# Reshaping a minibinder against a substrate binding domain

A phenylalanine on a loop marked this site, alongside an open strand edge and a leucine-lined helical surface. The target was a substrate binding domain-containing protein from Pseudomonadota, possibly represented by a single domain. The 64-residue binder met it with two helices and a strand.

Target sequence: VTVDLHLGDGYVDVVGQGLDFAIRRGVLADSSLRSRSLGRARRVVCASPAYLAAHGTPQHPDDLAAHDCIVMRFGPDLYADWPFSIDGEPRRVTVRGRRMANDGALVRAWCVAGHGIALKSLVDVEQDLASGALVEVLRAFSPGDVDLQIVYPGNAVQPRRVRALIDRLAQALGGA

Starting binder: NEEDEDDERVFRILPELIKFFLDHLDFDEPDDVVLVIALRDPRKKRSLEELKRELMEQMRRRRQ

A model of the two together, with the target as the first chain:
């Protein structure tokens, strides 16, 4: 089995293009498709309690300029512009720090170890937040949740392999 | 057998790819962003790192 990747916007003709499923934001107008919620996707700004005790807790996104922020890198791209909602308006804040990695697991590990503040998908750090290893900061400035859905053809001809995969993805991503 | 092993590999790779996608999804974008998945011939396997690289390249083109 291979995975074909395609980023697009607007209408996706899953049935007409012979696709197995798609993951999208928002609600479909096309009634020929079924959907299954993956839950509310969001990213969290987080740090360990030890880091916050040593460096203070930012109270506004602009305070991040005074903090070590652990930044994701992928190839030549540095993802240092973090999204916030400030006074009801979307705004990006450029962060900096001494640590950059192209591996989300390493960014998480550094954050847990107290080396800085990170922006991570909630799905990846949910256990750390529940255990108290990480603490969410700046939640009042979150740009909000996005409902994500798996969309697929609504008929009964979908292969059992594809249905099993959709079920596992929904459980792994949405049930958390 | 090879098909069972390939299925198990896909079941491991896709959640990680989707988590990676969620880490890099720009929630400020007004347009719907769609990640399309098609399960095809296993003889053309790509690694998780190759899939991540392709996804980031597509995101870069979209933002230009």
């Amino acid at each position: 089995v291979t995975v074909d990747l395609h980023l697009g916007d607007g209408y996706v003709d899953v049935v007409g293009q012979g696709l197995d499923f798609a993951i999208r934001r928002g609600v479909l107008a096309d009634s020929s498709l079924r959907s299954r919620s993956l839950g509310r996707a969001r990213r969290v700004v987080c740090a360990s309690p030890a880091y916050l005790a040593a460096h203070g807790t930012p109270q506004h996104p602009d305070d991040l300029a005074a903090h070590d922020c652990i930044v994701m890198r992928f190839g030549p791209d540095l993802y240092a512009d973090w999204p916030f909602s400030i006074d009801g308006e979307p705004r990006r804040v450029t962060v900096r720090g001494r640590r950059m990695a192209n591996d989300g697991a390493l960014v998480r590990a550094w954050c847990v170890a107290g080396h800085g503040i990170a922006l991570k998908s909630l799905v990846d750090v949910e256990q750390d937040l529940a255990s108290g290893a990480l603490v969410e900061v700046l939640r009042a400035f979150s740009p909000g949740d996005v409902d994500l859905q798996i969309v697929y053809p609504g008929n009964a001809v979908q292969p059992r392999r594809v249905r099993a995969l959709i079920d596992r993805l929904a459980q792994a991503l949405g049930g958390a | 057998n090879e098909e069972d092993e390939d299925d198990e590999r896909v079941f491991r790779i896709l959640p990680e790819l989707i988590k990676f996608f969620l880490d890099h999804l720009d929630f400020d974008e007004p347009d719907d962003v769609v990640l399309v998945i098609a399960l095809r011939d296993p003889r053309k396997k790509r690694s998780l790192e190759e899939l991540k690289r392709e996804l980031m390249e597509q995101m870069r083109r979209r933002r230009q």

All structures and binding effects were computed, and none was measured. Each candidate changed binder residues and was compared with the baseline, the best design up to that point.

## 1. Candidate p.Phe11Leu + p.Asp28His

This pair was predicted to leave binding about the same, and was not kept. In the first helix, Leu11 preserved phenylalanine's packing against target Leu165 and Arg168 and added Leu169. In the loop, His28 traded a salt bridge with target Arg92 for added proline contacts and a hydrogen bond to the Phe84 backbone, perhaps an even exchange.

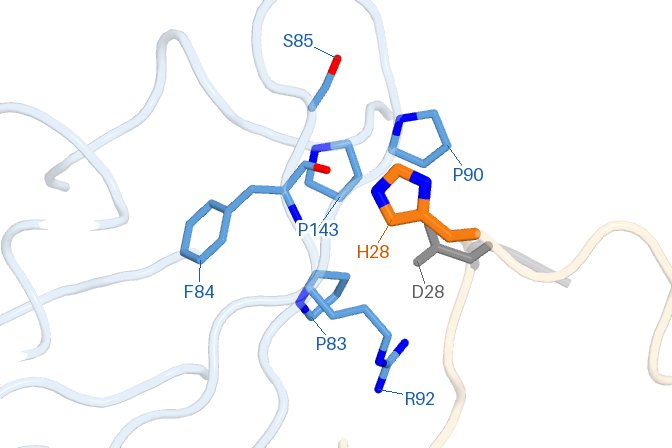
The p.Asp28His change near target Pro83, Phe84, Pro90 and Arg92, with the old side chain gray, the new one orange and target residues blue. Each close-up shows one of several predicted models, with close polar atoms joined by dashes; the description keeps to bonds found in a majority of the models.

## 2. Candidate p.Asp7Glu + p.Leu17Asn + p.Phe20Tyr

These first-helix changes were predicted to weaken binding and were dropped. No reliable complex emerged. In the baseline, Asp7 paired with target Arg161, Leu17 lay against Leu5, and Phe20 against Phe74. Polar asparagine facing a leucine was a plausible liability, though it was not tested alone.

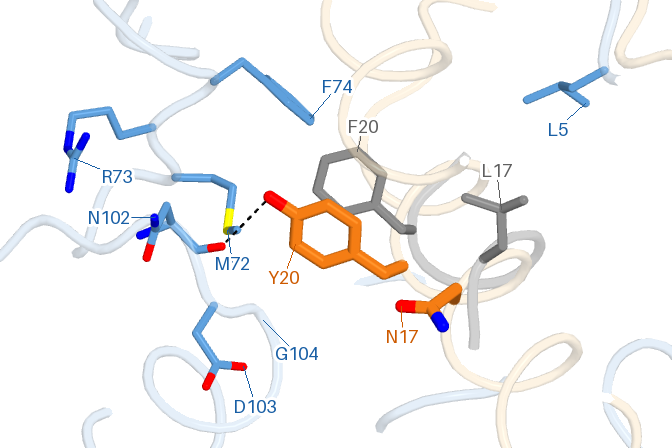
The p.Phe20Tyr and p.Leu17Asn changes near target Leu5, Met72 and Phe74.

## 3. Candidate p.Phe27Glu

Predicted binding hardly moved, so the baseline stood. The loop phenylalanine had rested against target Ala41, Arg42 and Val146, whereas glutamate formed salt bridges with Arg25 and Arg43. Charge pairing may have offset the lost packing, suggesting that the ring was dispensable.

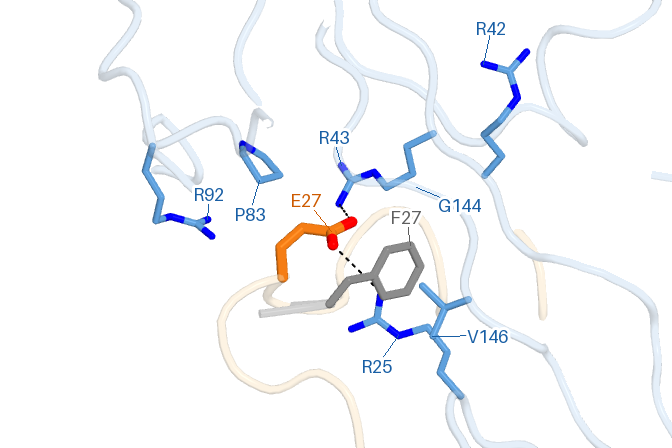
The p.Phe27Glu change among target Arg25, Arg42, Arg43 and Val146.

## 4. Candidate p.Phe27Tyr + p.Lys52Glu + p.Met59Glu

The trio was predicted to weaken binding and was discarded. Its placement on the target was uncertain. Besides adding a hydroxyl to the loop ring, it put acids in the second helix, where Lys52 had touched target Phe74 and Met59 had touched Leu7. Carboxylates may have suited those nonpolar neighbours poorly.

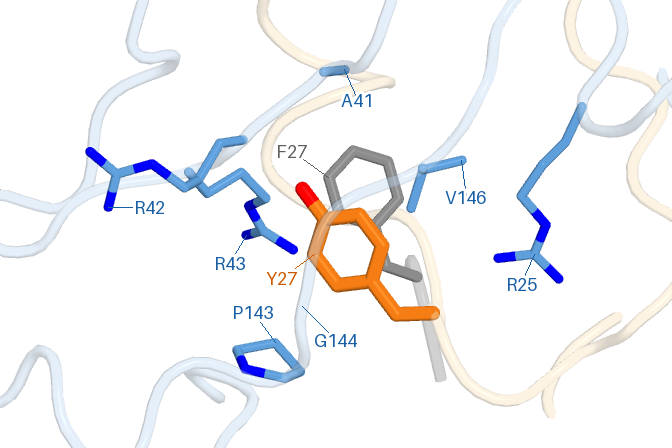
The p.Phe27Tyr change near target Arg25, Ala41, Arg42 and Val146.

## 5. Candidate p.Asp7Trp + p.Arg46Lys + p.Arg62Asp

No clear shift in binding was predicted, and none of these changes advanced. Trp7 replaced a salt bridge to target Arg161 with packing, while binder Asp4 took up the charge pairing. Lys46 lost arginine's hydrogen bond to the target Val3 backbone. Asp62 left target Asp9 and bonded to the Leu7 backbone.

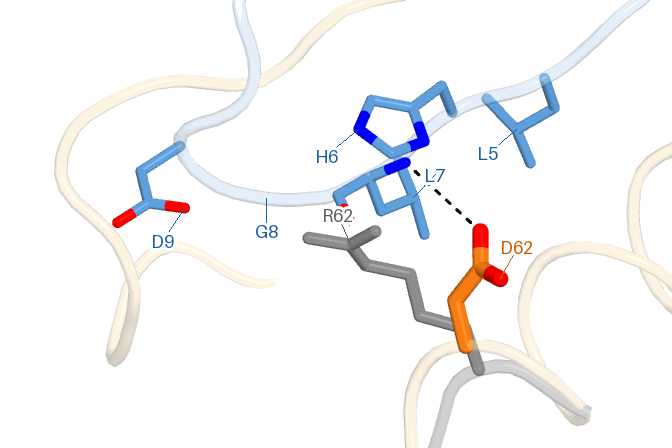
The p.Arg62Asp change beside target Leu7, Gly8 and Asp9.

## 6. Candidate p.Val36Gly

This change was predicted to strengthen binding and became the baseline. Valine, in the binder's strand, had pressed against target His6 and Leu19. Glycine gave up that packing but kept the backbone hydrogen bond with His6. Removing a branched side chain might have eased the fit between strands, although the contacts did not establish why it helped.

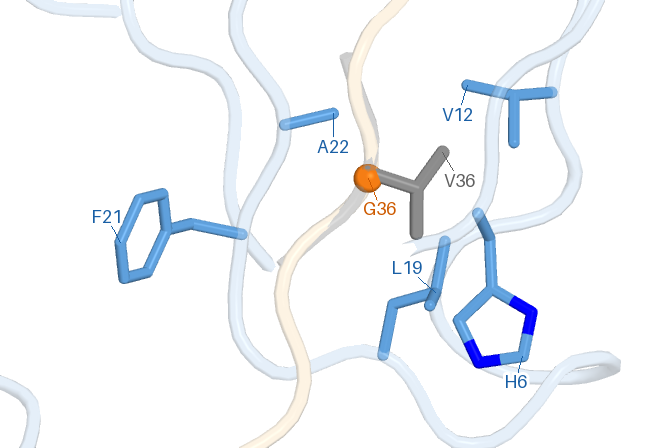
The p.Val36Gly change beside target His6, Val12 and Leu19.

## 7. Candidate p.Ala38Pro + p.Asp41Glu + p.Met59Gln

Together these were predicted to weaken binding sharply, and were rejected. The complex could not be modelled with confidence. Ala38 had shared a backbone hydrogen bond with target Asp4, and proline, lacking an amide hydrogen, could have disrupted that strand pairing. Asp41 had no stable partner, but Met59 had packed against target Leu7 and Phe74, so blame remained uncertain.

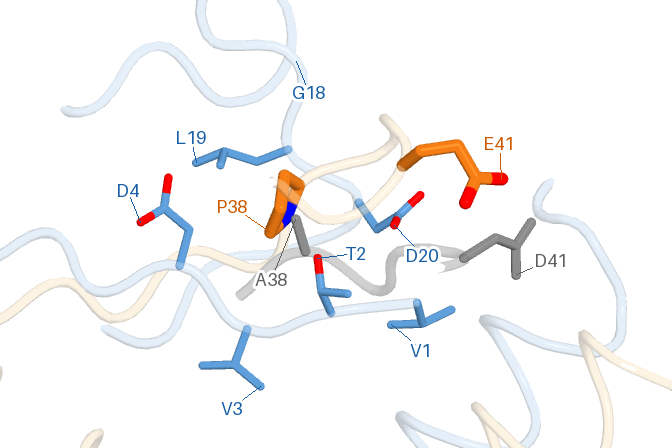
The p.Ala38Pro and p.Asp41Glu changes near target Thr2, Asp4 and Leu19.

## 8. Candidate p.Phe27Pro + p.Val34Ala

The pair was predicted to strengthen binding, and both changes were carried forward. Position 27 moved from target Arg43 and Val146 to Tyr79 and Pro83, its backbone hydrogen bond switching from Arg25 to Arg92. In the strand, Ala34 shed valine's contact with target Arg24 but held Gly8 and Val12. Proline may have steadied the loop, though neither change was isolated.

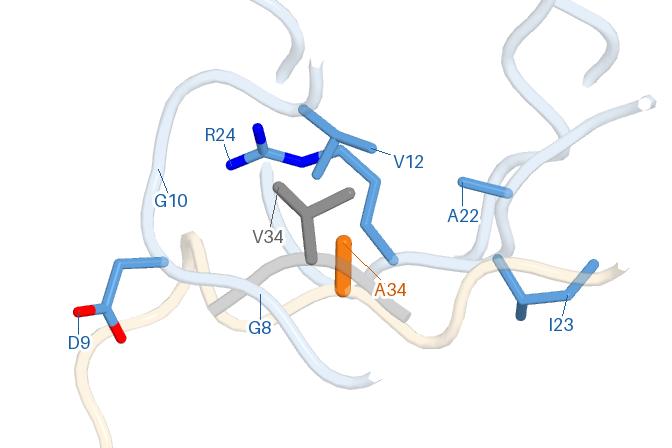
The p.Val34Ala change beside target Gly8, Val12 and Arg24.

## 9. Candidate p.Pro30Asp + p.Pro42Ser + p.Glu57Arg

These changes were predicted to strengthen binding and entered the baseline. Their own contacts explained little. Position 30 still only grazed target Arg25, position 57 had no lasting partner, and Ser42 retained target Thr2 while losing Val1. Replacing two loop prolines may have let neighbours adjust, as binder Asp32 gained a salt bridge with target Arg24.

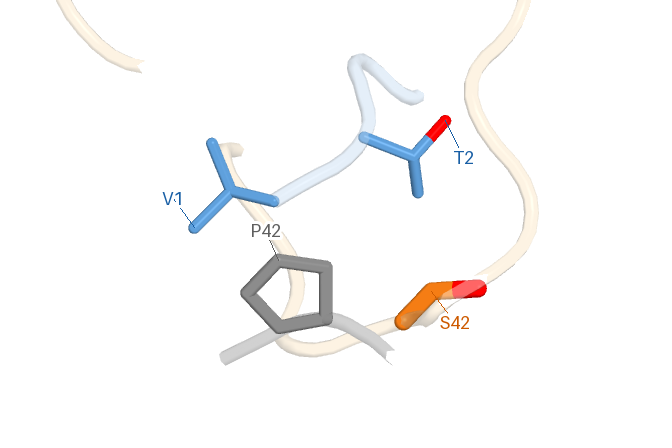
The p.Pro42Ser change beside target Val1 and Thr2.

## 10. Candidate p.Leu22Phe + p.Asp30Glu + p.Ala34Leu

Binding was predicted to stay level, leaving the baseline in place. Phe22, in the first helix, kept target Leu148 and exchanged Val123 for Ile23 and Arg25. Glu30 found no steady partner. Leu34 preserved the strand pairing and added target Gly10, so a small side chain did not appear essential there.

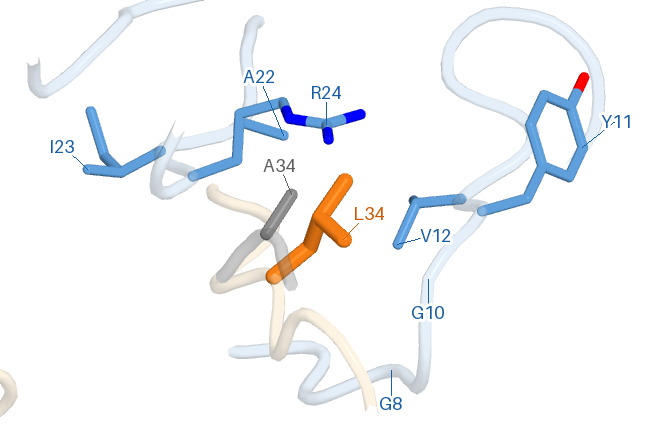
The p.Ala34Leu change among target Gly8, Gly10, Val12 and Arg24.

## 11. Candidate p.Ala38Arg

Predicted binding was essentially unchanged, and alanine stayed. Arginine made the same backbone hydrogen bond with target Asp4 and the same contact with Leu19. This strand position apparently tolerated a long, charged side chain while its backbone could still pair.

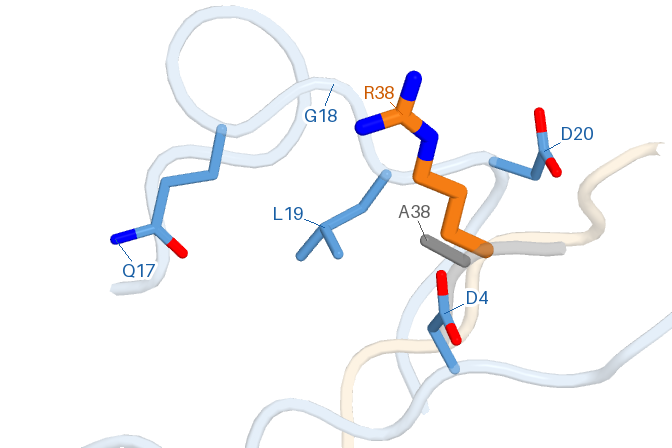
The p.Ala38Arg change near target Asp4, Gln17 and Leu19.

## 12. Candidate p.Gln58Val

Valine was predicted to weaken binding and was not adopted. From the second helix, glutamine had hydrogen-bonded to the backbone of target Leu5 and Leu7. Valine still touched Leu7 but could make neither bond, which probably explained the loss.

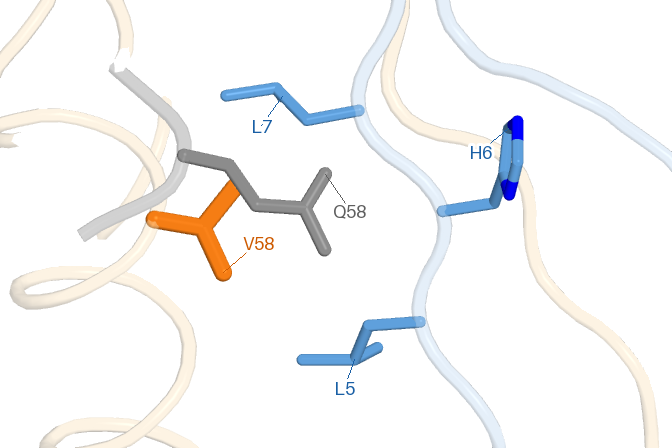
The p.Gln58Val change beside target Leu5, His6 and Leu7.

## 13. Candidate p.Glu49Arg + p.Lys52Val

The predicted effect on binding was negligible, so the baseline held. Neither second-helix position touched the target consistently, before or after, which probably left the altered charges little to act on.

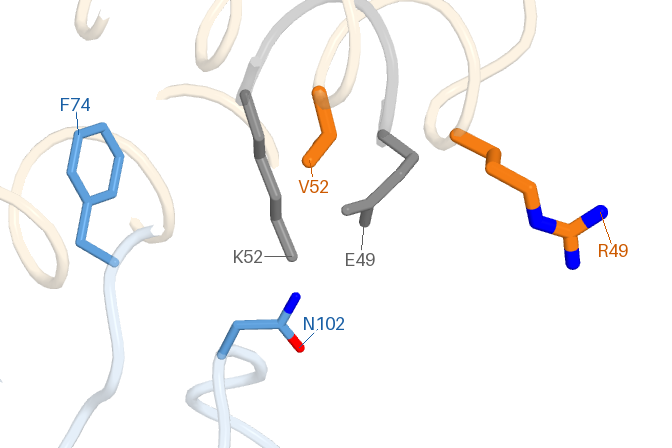
The p.Lys52Val and p.Glu49Arg changes, shown with target Phe74 and Asn102.

## 14. Candidate p.Pro15Val + p.His24Val + p.Arg46Lys

This set was predicted to strengthen binding and was retained. Val24 settled against target Tyr79, which histidine had only brushed. Lys46 kept arginine's bonds to target Val3 and Asp4 and added a backbone hydrogen bond to Thr2. Val15 touched target Leu169 less than proline had, but may have regularised the first helix. Credit could not be divided, and Lys46 had also appeared in the neutral fifth candidate.

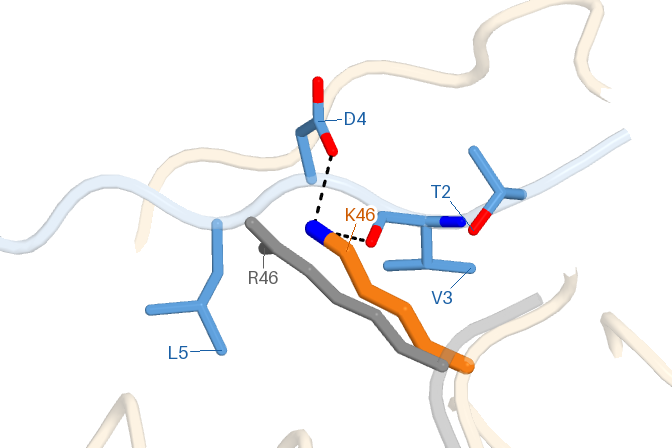
The p.Arg46Lys change beside target Thr2, Val3 and Asp4.

## 15. Candidate p.Asp28Glu + p.Glu54Asp + p.Met59Arg

These changes were predicted neither to strengthen nor to weaken binding appreciably, and were set aside. Glu28 lost the salt bridge with target Arg92, while Asp54 stayed against Leu5. Arg59 exchanged packing on target Leu7 for a hydrogen bond to Tyr79, showing that methionine was replaceable in this combination.

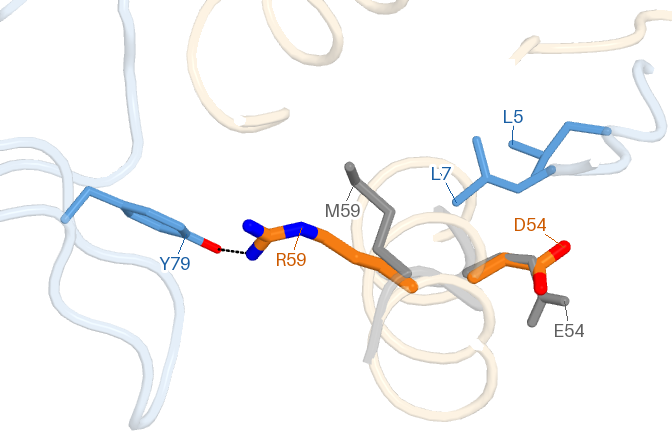
The p.Met59Arg and p.Glu54Asp changes near target Leu5, Leu7 and Tyr79.

## 16. Candidate p.Phe11Gln + p.Leu35Arg + p.Gln58Trp

A large weakening of binding was predicted, and the set was discarded. Gln11 lost target Leu165, Leu169 and Ala172, keeping only Arg168. Arg35 lost leucine's packing against target Leu5 and Leu7 and its backbone bond with Ile23. Trp58 touched target Leu7 and Gly8 but, like valine earlier, lacked glutamine's hydrogen bonds. Any of the three could have contributed.

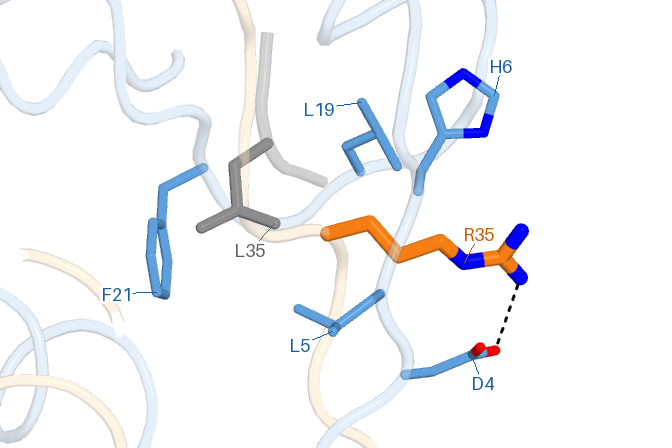
The p.Leu35Arg change near target Leu5, His6 and Phe21, with the old binder superimposed on the new pose.

## 17. Candidate p.Lys45Pro

Proline left predicted binding much as it was, and was not kept. It packed against target Val1 and Thr2, which the loop lysine had scarcely reached. Extra contact at this chain end apparently added little.

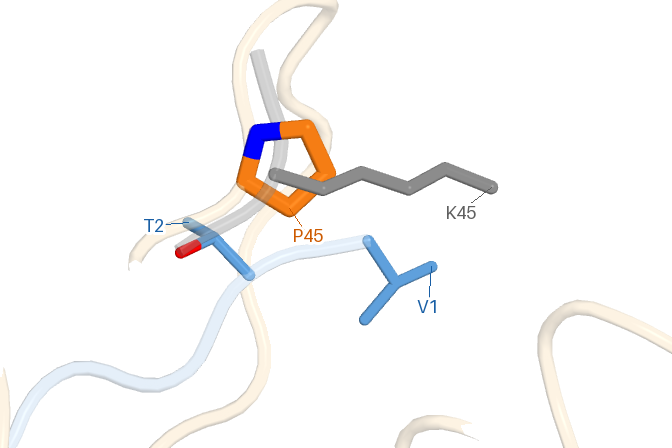
The p.Lys45Pro change beside target Val1 and Thr2.

## What the target wanted

The best design was candidate 14, which included the changes from candidates 6, 8 and 9. It had a confidently modelled interface and was predicted to bind far more strongly than the starting design.

Final binder: NEEDEDDERVFRILVELIKFFLDVLDPDEDDDVALGIALRDSRKKKSLEELKRELMRQMRRRRQ

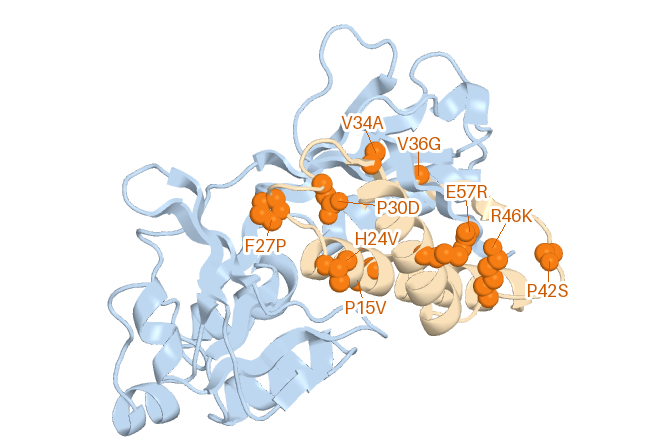
The final complex, with the target pale blue, the binder pale orange and side chains differing from the start as orange spheres.

The predictions favored a binder strand, positions 34 to 40, whose backbone paired with the target's Thr2 to Gly8 stretch on one side and Asp20 to Ile23 on the other. Glycine was preferred to valine at 36, while 34 and 38 accepted larger side chains.

Nonpolar residues carried the packing. Binder Phe11, Leu14 and Ile18 covered the target helix around Leu165 and Leu169. Binder Leu17, Leu35 and Leu55 covered target Leu5 and Leu7, while binder Phe20 and Val24 met target Phe74 and Tyr79. Among polar contacts, binder Gln58 had the clearest support, through its bonds to the target backbone. Binder acids at 6, 7, 26 and 28 faced target Arg161 and Arg92, although those at 7 and 28 appeared replaceable.

The predictions favored keeping glutamine at 58 and, less certainly because the changes came in groups, avoiding proline at 38 and polar or charged side chains at 11, 17 and 35.